# Antibody Fv variants against a surface-adhesin protein E-like domain

The target is the surface-adhesin protein E-like domain-containing protein from Pseudomonadota.

Target sequence: MTRNKATVFLIYSALTAIVASGASATGDGEGEWRKYSQELNGDVYFFDTSRVERVENLHRVWSRIRYKTSVMGASSYQSLLEIDCSERTERILQNTFFSDKHWKNPAMNTDMTEKPKRQIPQDSATERLSGILCDQ

Starting Fv, numbered sequentially along each chain: VH: QVQLVQSGAEVKKPGASVKVSCKASGYTFTTYNINWMRQAPGQGLEWMGWINPFLGKTKYADKFQGRVTFTLDTSISTAYMELSRLRSDDTAVYYCARKNFPSFYFAYWGQGTLVTVSS VL: DVVMTQSPLSLPVTLGQPASISCRSSQSLVDGNGFNMLHWYLQKPGQSPQLLIYKGSNRFSGVPDRFSGSGSGTDFTLKISRVEAEDVGVYYCMQKLQHPLTFGQGTKLEIK

Backbone model:
Amino acid sequence: MTRNKATVFLIYSALTAIVASGASATGDGEGEWRKYSQELNGDVYFFDTSRVERVENLHRVWSRIRYKTSVMGASSYQSLLEIDCSERTERILQNTFFSDKHWKNPAMNTDMTEKPKRQIPQDSATERLSGILCDQ
Amino acid sequence: QVQLVQSGAEVKKPGASVKVSCKASGYTFTTYNINWMRQAPGQGLEWMGWINPFLGKTKYADKFQGRVTFTLDTSISTAYMELSRLRSDDTAVYYCARKNFPSFYFAYWGQGTLVTVSS
Amino acid sequence: DVVMTQSPLSLPVTLGQPASISCRSSQSLVDGNGFNMLHWYLQKPGQSPQLLIYKGSNRFSGVPDRFSGSGSGTDFTLKISRVEAEDVGVYYCMQKLQHPLTFGQGTKLEIK
Repeated sequence: MTRNKATVFLIYSALTAIVASGASATGDGEGEWRKYSQELNGDVYFFDTSRVERVENLHRVWSRIRYKTSVMGASSYQSLLEIDCSERTERILQNTFFSDKHWKNPAMNTDMTEKPKRQIPQDSATERLSGILCDQ
Repeated sequence: QVQLVQSGAEVKKPGASVKVSCKASGYTFTTYNINWMRQAPGQGLEWMGWINPFLGKTKYADKFQGRVTFTLDTSISTAYMELSRLRSDDTAVYYCARKNFPSFYFAYWGQGTLVTVSS
Repeated sequence: DVVMTQSPLSLPVTLGQPASISCRSSQSLVDGNGFNMLHWYLQKPGQSPQLLIYKGSNRFSGVPDRFSGSGSGTDFTLKISRVEAEDVGVYYCMQKLQHPLTFGQGTKLEIK
């Protein structure tokens, strides 16, 4: 067995690493935000139709809420949601509260803690979002 | 209550096109896909595809790819199916149906639209 | 494509007697969460299809309890414990696990 096989494999590994490290999505403020729900309490829900990641039954999507009445000092909210179309569950992967209604001024640091899965409640904004995204 | 009302029967010559409408009421139109099926006389049901009214995304069964087009007018909660280059074996009753969350089954069907293709 | 095969294709039944319809798929209809993605519809004469049973065994709202569904994987059965005159029509199984969505050929139930 010659050393030449090991050299070829290293070259392929380096190319893979370079491609993987270069991928970055921008545009937390630049998405295509469309309203998908308006609640009786006046809160309005949007999701970014340009940033929907799908693997089988899982969808990851950015969601925003504009609060009518501030919630503990926050006037708007953004989250990364994971929706499982088969289990009918949602999970928050990260979230940010904002002091303004335009997602410009974070009220605190982004919470990067993944929340546990929960069943999507009937008649919820997430149920409507799931209806849109779970096209199977 | 959810209701899907389709346009009336049509008679067409071979080579023509037909456009069938499906007007929805009783729910938020953009929330659920509209599926299209057909049934030739004395035959079973055949799925043609769907349209997502929120995203405008479509899926066509391979058999109809290139001949069928699904469109929408969301201002009047209406979906359309257009089938072109009609042949005599396209004679059928065409149905729209709405999927349910979580997309398991079709609980709501239109009344059907007979399309007859004859020379 | 998933092939759905129904038997029998014609089912004459004496009023008040039981009826049984079989549906077999060319591959398993169990999804990643263990649900059987198989549904039963009845098309009465001159009408559009109506849902009877979803996910193999669940009766849709308003469907009489004389209708029941059973089976899993590739083999499914629809049963009517006592056939009534209003049960006349064509019964279809349908899979909604993958595209294209496919139906069985239909079973025409008639009163003899």

All structures and effects on binding described here are computed, not measured.

## Round 1: heavy Ser103Ala + light Asn33Tyr + light Phe35Ile

This combination greatly underperforms the starting design in silico. Originally, heavy Ser103 and light Asn33 hydrogen-bond to the backbones of target Cys134 and Ser86, respectively, while light Phe35 grazes target Ser86. The variant cannot be placed reliably on the target. Replacing both hydrogen-bonding side chains may contribute, but the individual effects are unresolved.

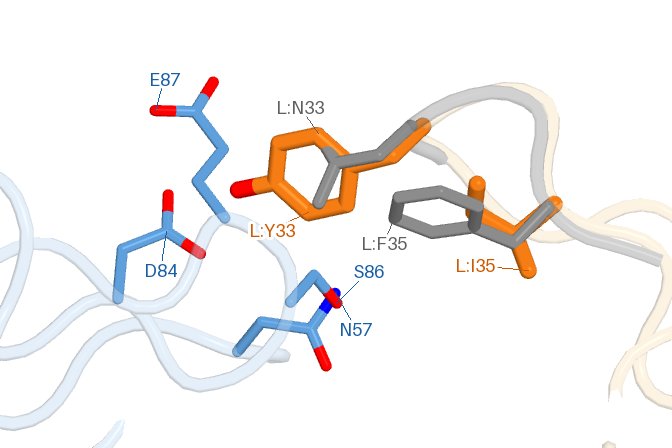
Light Asn33Tyr + Phe35Ile overlaid on the earlier pose, with old side chains gray, new ones orange, and target Asn57, Asp84, Ser86 and Glu87 blue. Throughout, dashed lines are the polar contacts of just the one model drawn; the discussion ignores those that don't recur across predictions.

## Round 2: heavy Asn33Pro

Heavy Asn33Pro gives a large predicted loss against the start. The asparagine, in CDR-H1, makes only marginal contact with target Asp135, which does little to explain the result, and the variant has no dependable pose. Proline restricts the backbone and removes its amide hydrogen, so it may distort the loop.

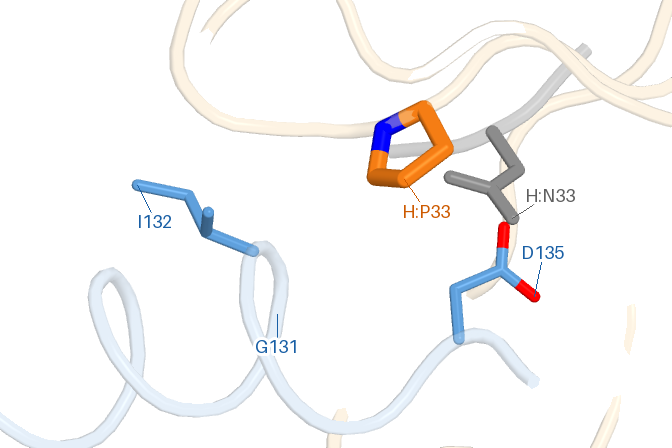
Heavy Asn33Pro with target Gly131, Ile132 and Asp135.

## Round 3: heavy Phe101Asn

Heavy Phe101Asn is predicted to be very harmful. In the starting design, this CDR-H3 ring rests against target Arg88, Glu127 and Ser130. The variant's placement is uncertain, but a small polar amide probably cannot replace the broad surface that the ring offers these residues.

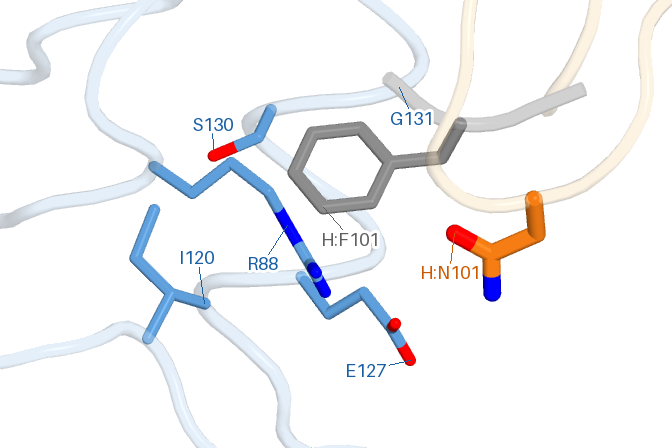
Heavy Phe101Asn overlaid on the earlier pose, with target Arg88, Ile120, Glu127 and Ser130.

## Round 4: heavy Phe54Met

With heavy Phe54Met, the design underperforms the start by a wide margin in silico. The CDR-H2 phenylalanine nestles among target Arg34, Lys35, Tyr36, Phe47 and Ile132, and its backbone hydrogen-bonds to that arginine. No reliable complex emerges with methionine, suggesting that a flexible hydrophobic chain is a poor substitute for a ring in this partly aromatic site.

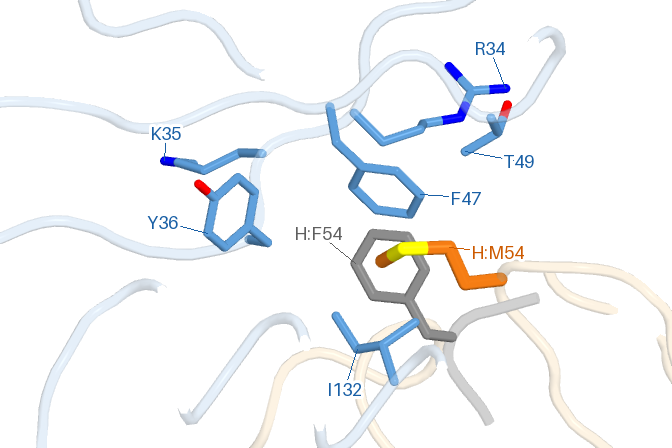
Heavy Phe54Met with target Arg34, Lys35, Tyr36, Phe47 and Ile132.

## Round 5: light Asn33Thr

Light Asn33Thr is a predicted loss relative to the start. The CDR-L1 asparagine hydrogen-bonds to the backbone of target Ser86 and lies against target Glu87, whereas the threonine's contacts cannot be assigned with confidence. Threonine can also form hydrogen bonds, but its branched shape may fit poorly here.

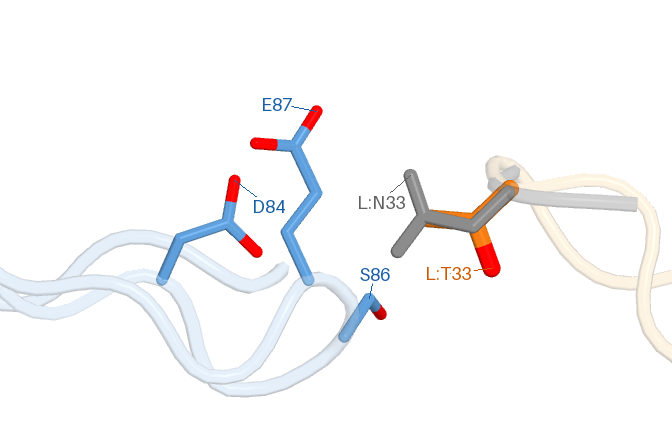
Light Asn33Thr overlaid on the earlier pose, with target Asp84, Ser86 and Glu87.

## Round 6: heavy Thr31Asn + light Lys96Ser + light His99Gln

A large predicted loss follows these mutations. In the starting design, heavy Thr31 leans on target Arg128, light Lys96 hydrogen-bonds to the backbone of target Gln136, and light His99 brushes that same glutamine. Shortening the lysine could cost its bond, but with simultaneous changes and no trustworthy pose, the cause remains open.

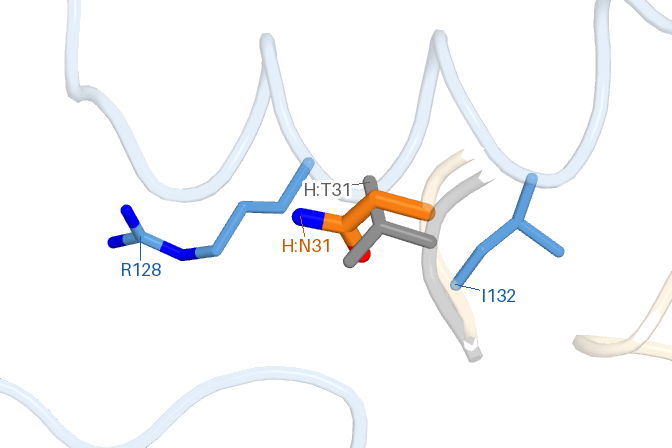
Heavy Thr31Asn overlaid on the earlier pose, with target Arg128 and Ile132.

## Round 7: heavy Ser103Arg

Heavy Ser103Arg strongly underperforms the start in silico. The small CDR-H3 serine hydrogen-bonds to the backbone of target Cys134. Arginine may be too bulky for so close an approach, although the variant's binding geometry is too uncertain to show this.

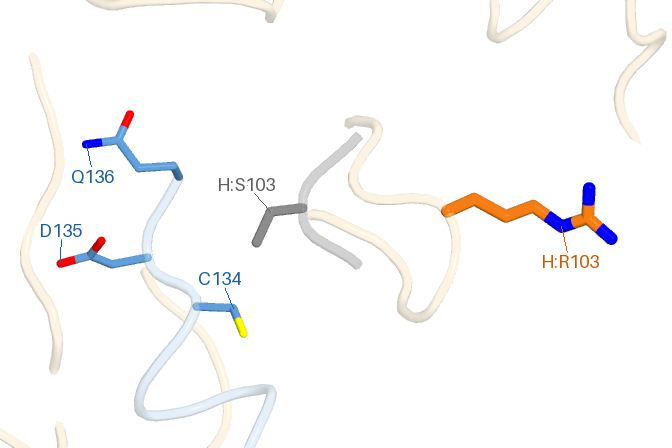
Heavy Ser103Arg overlaid on the earlier pose, with target Cys134, Asp135 and Gln136.

## Round 8: heavy Phe101Met

Heavy Phe101Met is predicted to be very harmful, leaving the start as the best design so far. Phenylalanine contacts target Arg88, Glu127 and Ser130, while methionine yields no well-defined complex. Since both polar and hydrophobic replacements fare badly, the flat, rigid ring probably matters more than hydrophobicity alone.

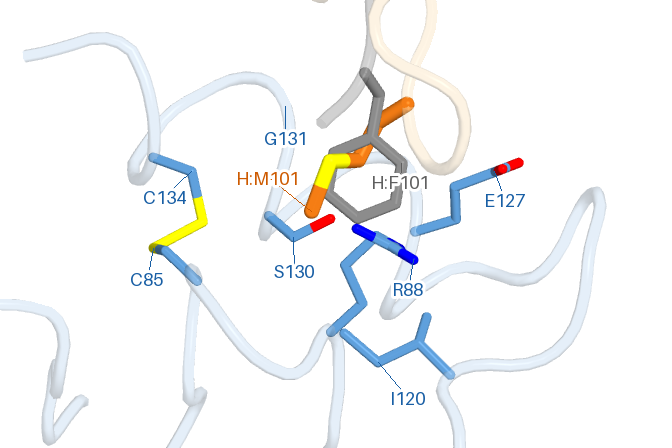
Heavy Phe101Met with target Arg88, Ile120, Glu127 and Ser130.

## Round 9: heavy Phe104Leu + heavy Tyr105Gly + light Leu101Tyr

Together, these mutations give a large predicted gain, and all three are carried forward. None of the original residues, in CDR-H3 and CDR-L3, contacts the target consistently. Afterwards, heavy Leu104 lies against target Arg88, light Tyr101 grazes target Asp135, and heavy Gly105 has no persistent contact.

The interface also shifts elsewhere. Heavy Tyr32 gains a hydrogen bond to target Glu127, heavy Lys99 settles against target Asp135, and heavy Trp50 moves its packing from target Asp135 to Gln136. Heavy Lys57 loses its salt bridge to target Asp135, and heavy Phe101 its contact with target Ser130. Redistributing bulk between the loops may let them seat better, but no single mutation can be credited.

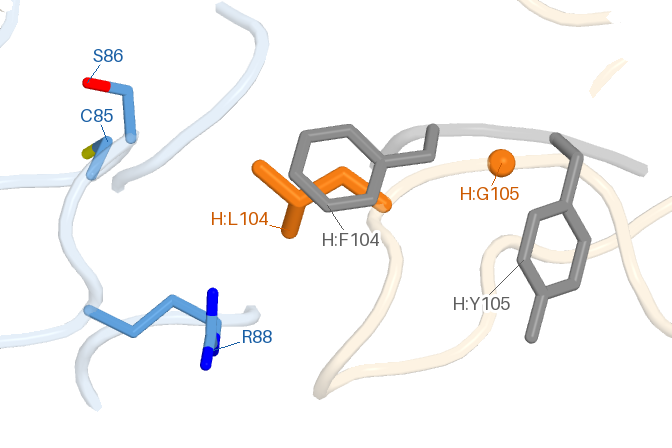
Heavy Phe104Leu + Tyr105Gly with target Cys85, Ser86 and Arg88.

## Round 10: heavy Phe54Trp

Heavy Phe54Trp greatly underperforms the round 9 design in silico. Phenylalanine fits among target Arg34, Lys35, Tyr36, Phe47 and Ile132, but the tryptophan variant finds no convincing pose. Taken with the methionine result, this suggests that the site needs an aromatic ring of limited size.

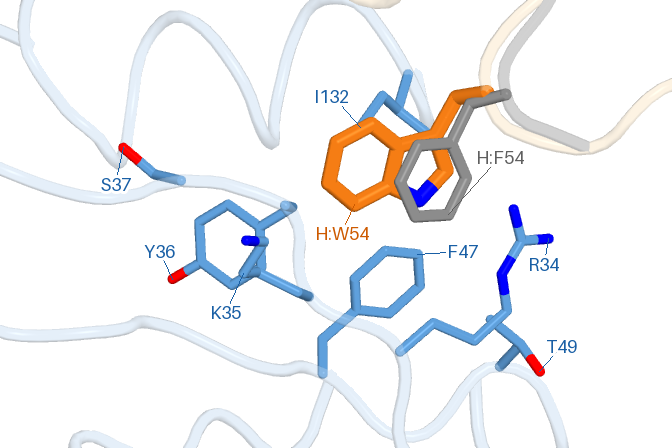
Heavy Phe54Trp overlaid on the earlier pose, with target Arg34, Lys35, Tyr36, Phe47 and Ile132.

## Round 11: light Asn33Ser

Light Asn33Ser is predicted to be helpful and joins the round 9 mutations in the best design so far. Beforehand, the asparagine hydrogen-bonds to target Asp84 and Ser86 and touches target Glu87. Serine keeps a bond to target Asp84 and trades the other contacts for a bond to target Asn57. Elsewhere, heavy Tyr32 adds packing against target Glu127.

A compact hydroxyl side chain appears to suit this polar patch. Threonine also has a hydroxyl, so its predicted loss may reflect its extra methyl group or the different background in round 5.

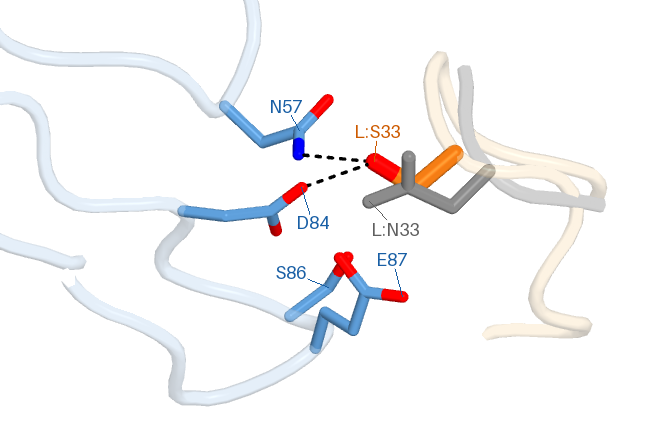
Light Asn33Ser with target Asn57, Asp84, Ser86 and Glu87.

## Round 12: heavy Lys59Ile

Heavy Lys59Ile brings a large predicted loss against the round 11 design. Neither side chain at this CDR-H2 position maintains contact with the target, so direct interactions do not explain the result. Heavy Leu104 loses contact with target Ser86, which may point to an indirect change in seating.

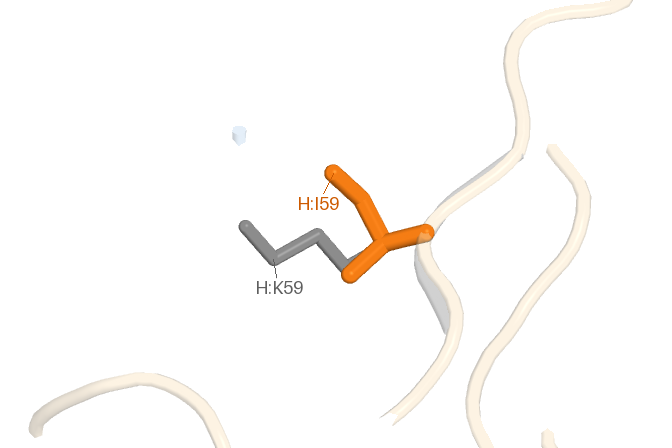
Heavy Lys59Ile with the earlier binder overlaid on the new pose and no target residue close enough to draw.

## Round 13: light Gly32Lys

In silico, light Gly32Lys underperforms the best design so far. The CDR-L1 glycine only skims target Glu56 and Asn57, whereas lysine rests against the glutamate, and heavy Pro102 gains packing with target Arg88. These added contacts do not account for the loss. The loop may depend on glycine's backbone freedom.

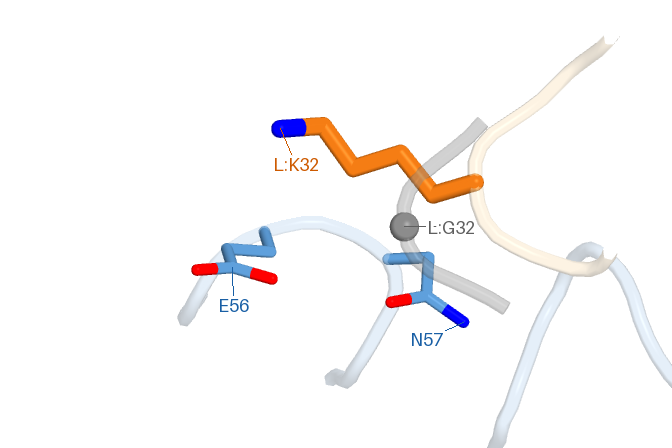
Light Gly32Lys with target Glu56 and Asn57.

## Round 14: heavy Lys57Ile + heavy Lys99Arg + heavy Leu104Asp

This set is predicted to be very harmful to the round 11 design. Heavy Ile57 touches target Gln136 but lacks the lysine's hydrogen bond to it, while heavy Arg99 preserves the salt bridge to target Asp135. Heavy Asp104 gives up leucine's packing against target Ser86 and Arg88 and places a negative charge near target Asp135. Repulsion and lost packing are plausible causes, though neither is isolated.

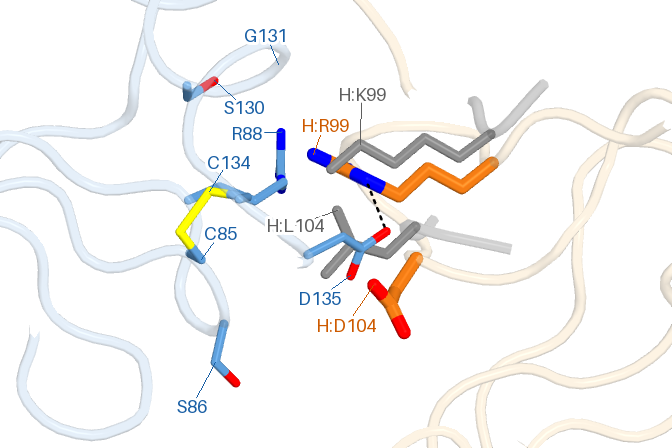
Heavy Lys99Arg + Leu104Asp with target Ser86, Arg88, Cys134 and Asp135.

## Round 15: heavy Tyr32Arg + heavy Lys99Arg + light Ser33Asn

The result is a large predicted loss against the best design so far. Heavy Arg32 replaces tyrosine's hydrogen bond and packing at target Glu127 with a salt bridge, heavy Arg99 keeps the bridge to target Asp135, and light Asn33 recovers its former contacts. Heavy Asn33 also gains bonds to target Asp135.

However, heavy Lys57 loses its bond to target Gln136, and heavy Leu104 disengages from target Ser86 and Arg88. The new polar contacts apparently fail to compensate. Undoing round 11 probably contributes, but each mutation's share is unknown.

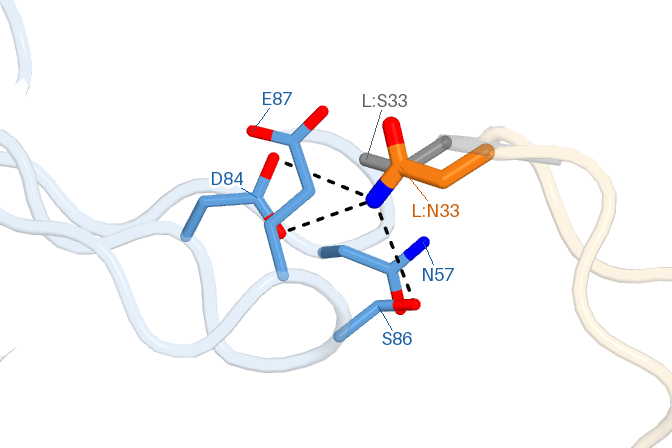
Light Ser33Asn with target Asn57, Asp84, Ser86 and Glu87.

## Round 16: heavy Tyr32Ile + light Leu97Ile + light Tyr101Arg

This variant heavily underperforms the round 11 design in silico. Heavy Tyr32 hydrogen-bonds to target Glu127 and lies against it and target Gly131, while isoleucine retains only a faint contact with the glycine. Light position 97 still has no lasting contact, and light Arg101, like the tyrosine, merely grazes target Asp135.

Heavy Pro102 also loses its backbone bond to target Arg88, and heavy Leu104 its packing against target Ser86 and Arg88. Removing heavy Tyr32 is the clearest direct change, but the light mutations could also disturb CDR-H3.

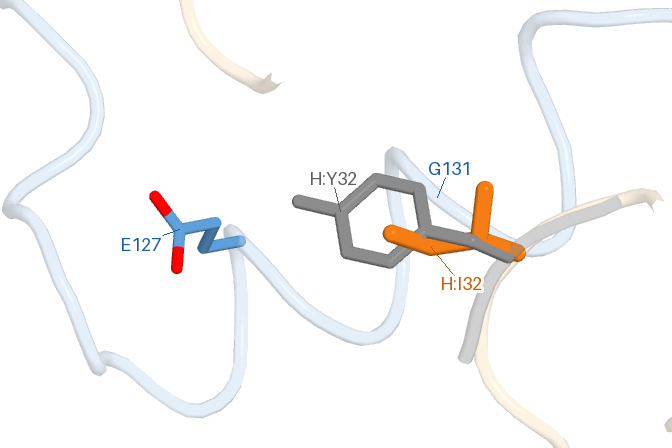
Heavy Tyr32Ile with target Glu127 and Gly131.

## Round 17: heavy Lys57Arg + heavy Lys99Arg + light Gly32Ser

These mutations are predicted to be harmful together and are not kept. Heavy Arg57 retains the hydrogen bond to target Gln136, heavy Arg99 retains the salt bridge to target Asp135, and light Ser32 adds hydrogen bonds to target Glu56 and Asn57. Packing is lost between heavy Tyr32 and target Glu127, and between heavy Leu104 and target Arg88. The larger side chains may satisfy their local partners at the expense of the overall fit.

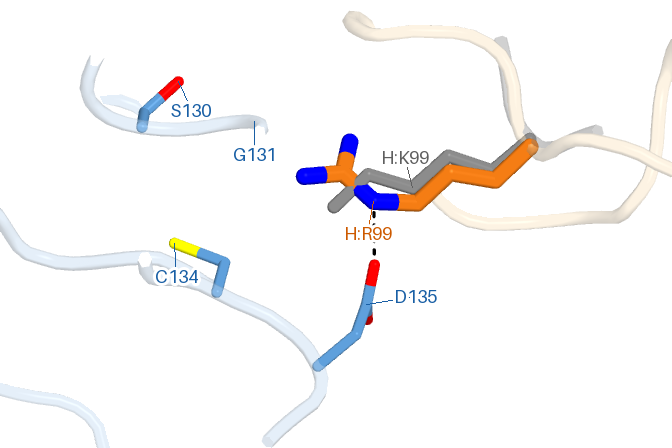
Heavy Lys99Arg with target Ser130, Gly131, Cys134 and Asp135.

## Final design

The best design overall comes from round 11 and greatly outperforms the start in silico, with a confidently predicted interface. It carries heavy Phe104Leu + heavy Tyr105Gly + light Asn33Ser + light Leu101Tyr.

Final sequence: VH: QVQLVQSGAEVKKPGASVKVSCKASGYTFTTYNINWMRQAPGQGLEWMGWINPFLGKTKYADKFQGRVTFTLDTSISTAYMELSRLRSDDTAVYYCARKNFPSLGFAYWGQGTLVTVSS VL: DVVMTQSPLSLPVTLGQPASISCRSSQSLVDGSGFNMLHWYLQKPGQSPQLLIYKGSNRFSGVPDRFSGSGSGTDFTLKISRVEAEDVGVYYCMQKLQHPYTFGQGTKLEIK

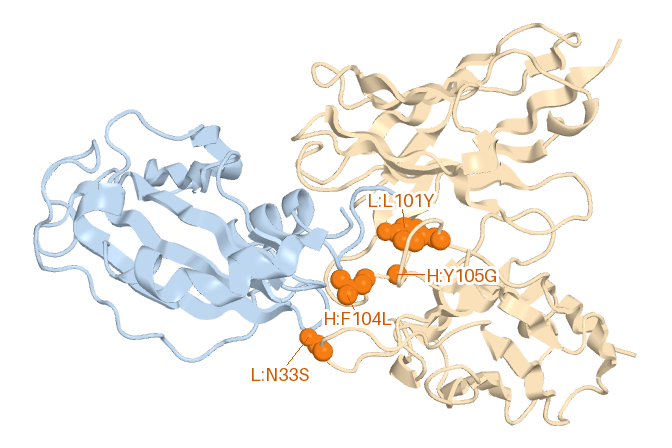
The whole final complex, with the target pale blue, the binder pale orange and side chains that differ from the start as orange spheres.

## What this target wants from a binder

The predictions favor phenylalanine at two sites: heavy 54, among target Arg34, Lys35, Tyr36, Phe47 and Ile132, and heavy 101, against target Arg88, Ile120, Gln122 and Glu127. They also favor heavy Leu104, heavy Gly105 and light Tyr101 as a set, with the leucine against target Ser86 and Arg88 and heavy Tyr32 bonded to target Glu127. Several predicted losses coincide with reduced packing by that leucine.

The favored polar contacts include a small hydroxyl side chain at light 33, bonded to target Asn57 and Asp84. In the final model, heavy Lys99 and light Lys96 supply positive charge to target Asp135, and heavy Lys57 hydrogen-bonds to target Gln136.

The predictions disfavor flexible or oversized substitutes at heavy 54, nonaromatic ones at heavy 101, proline at heavy 33, arginine at heavy 103 and threonine at light 33. Aspartate at heavy 104 and arginine at heavy 99 appear only in unfavorable combinations, so the case against each is less direct. Heavy Lys59 and light Gly32 are best retained despite having little or no target contact. Overall, the predictions favor preserving the fit of the loops over adding polar contacts at its expense.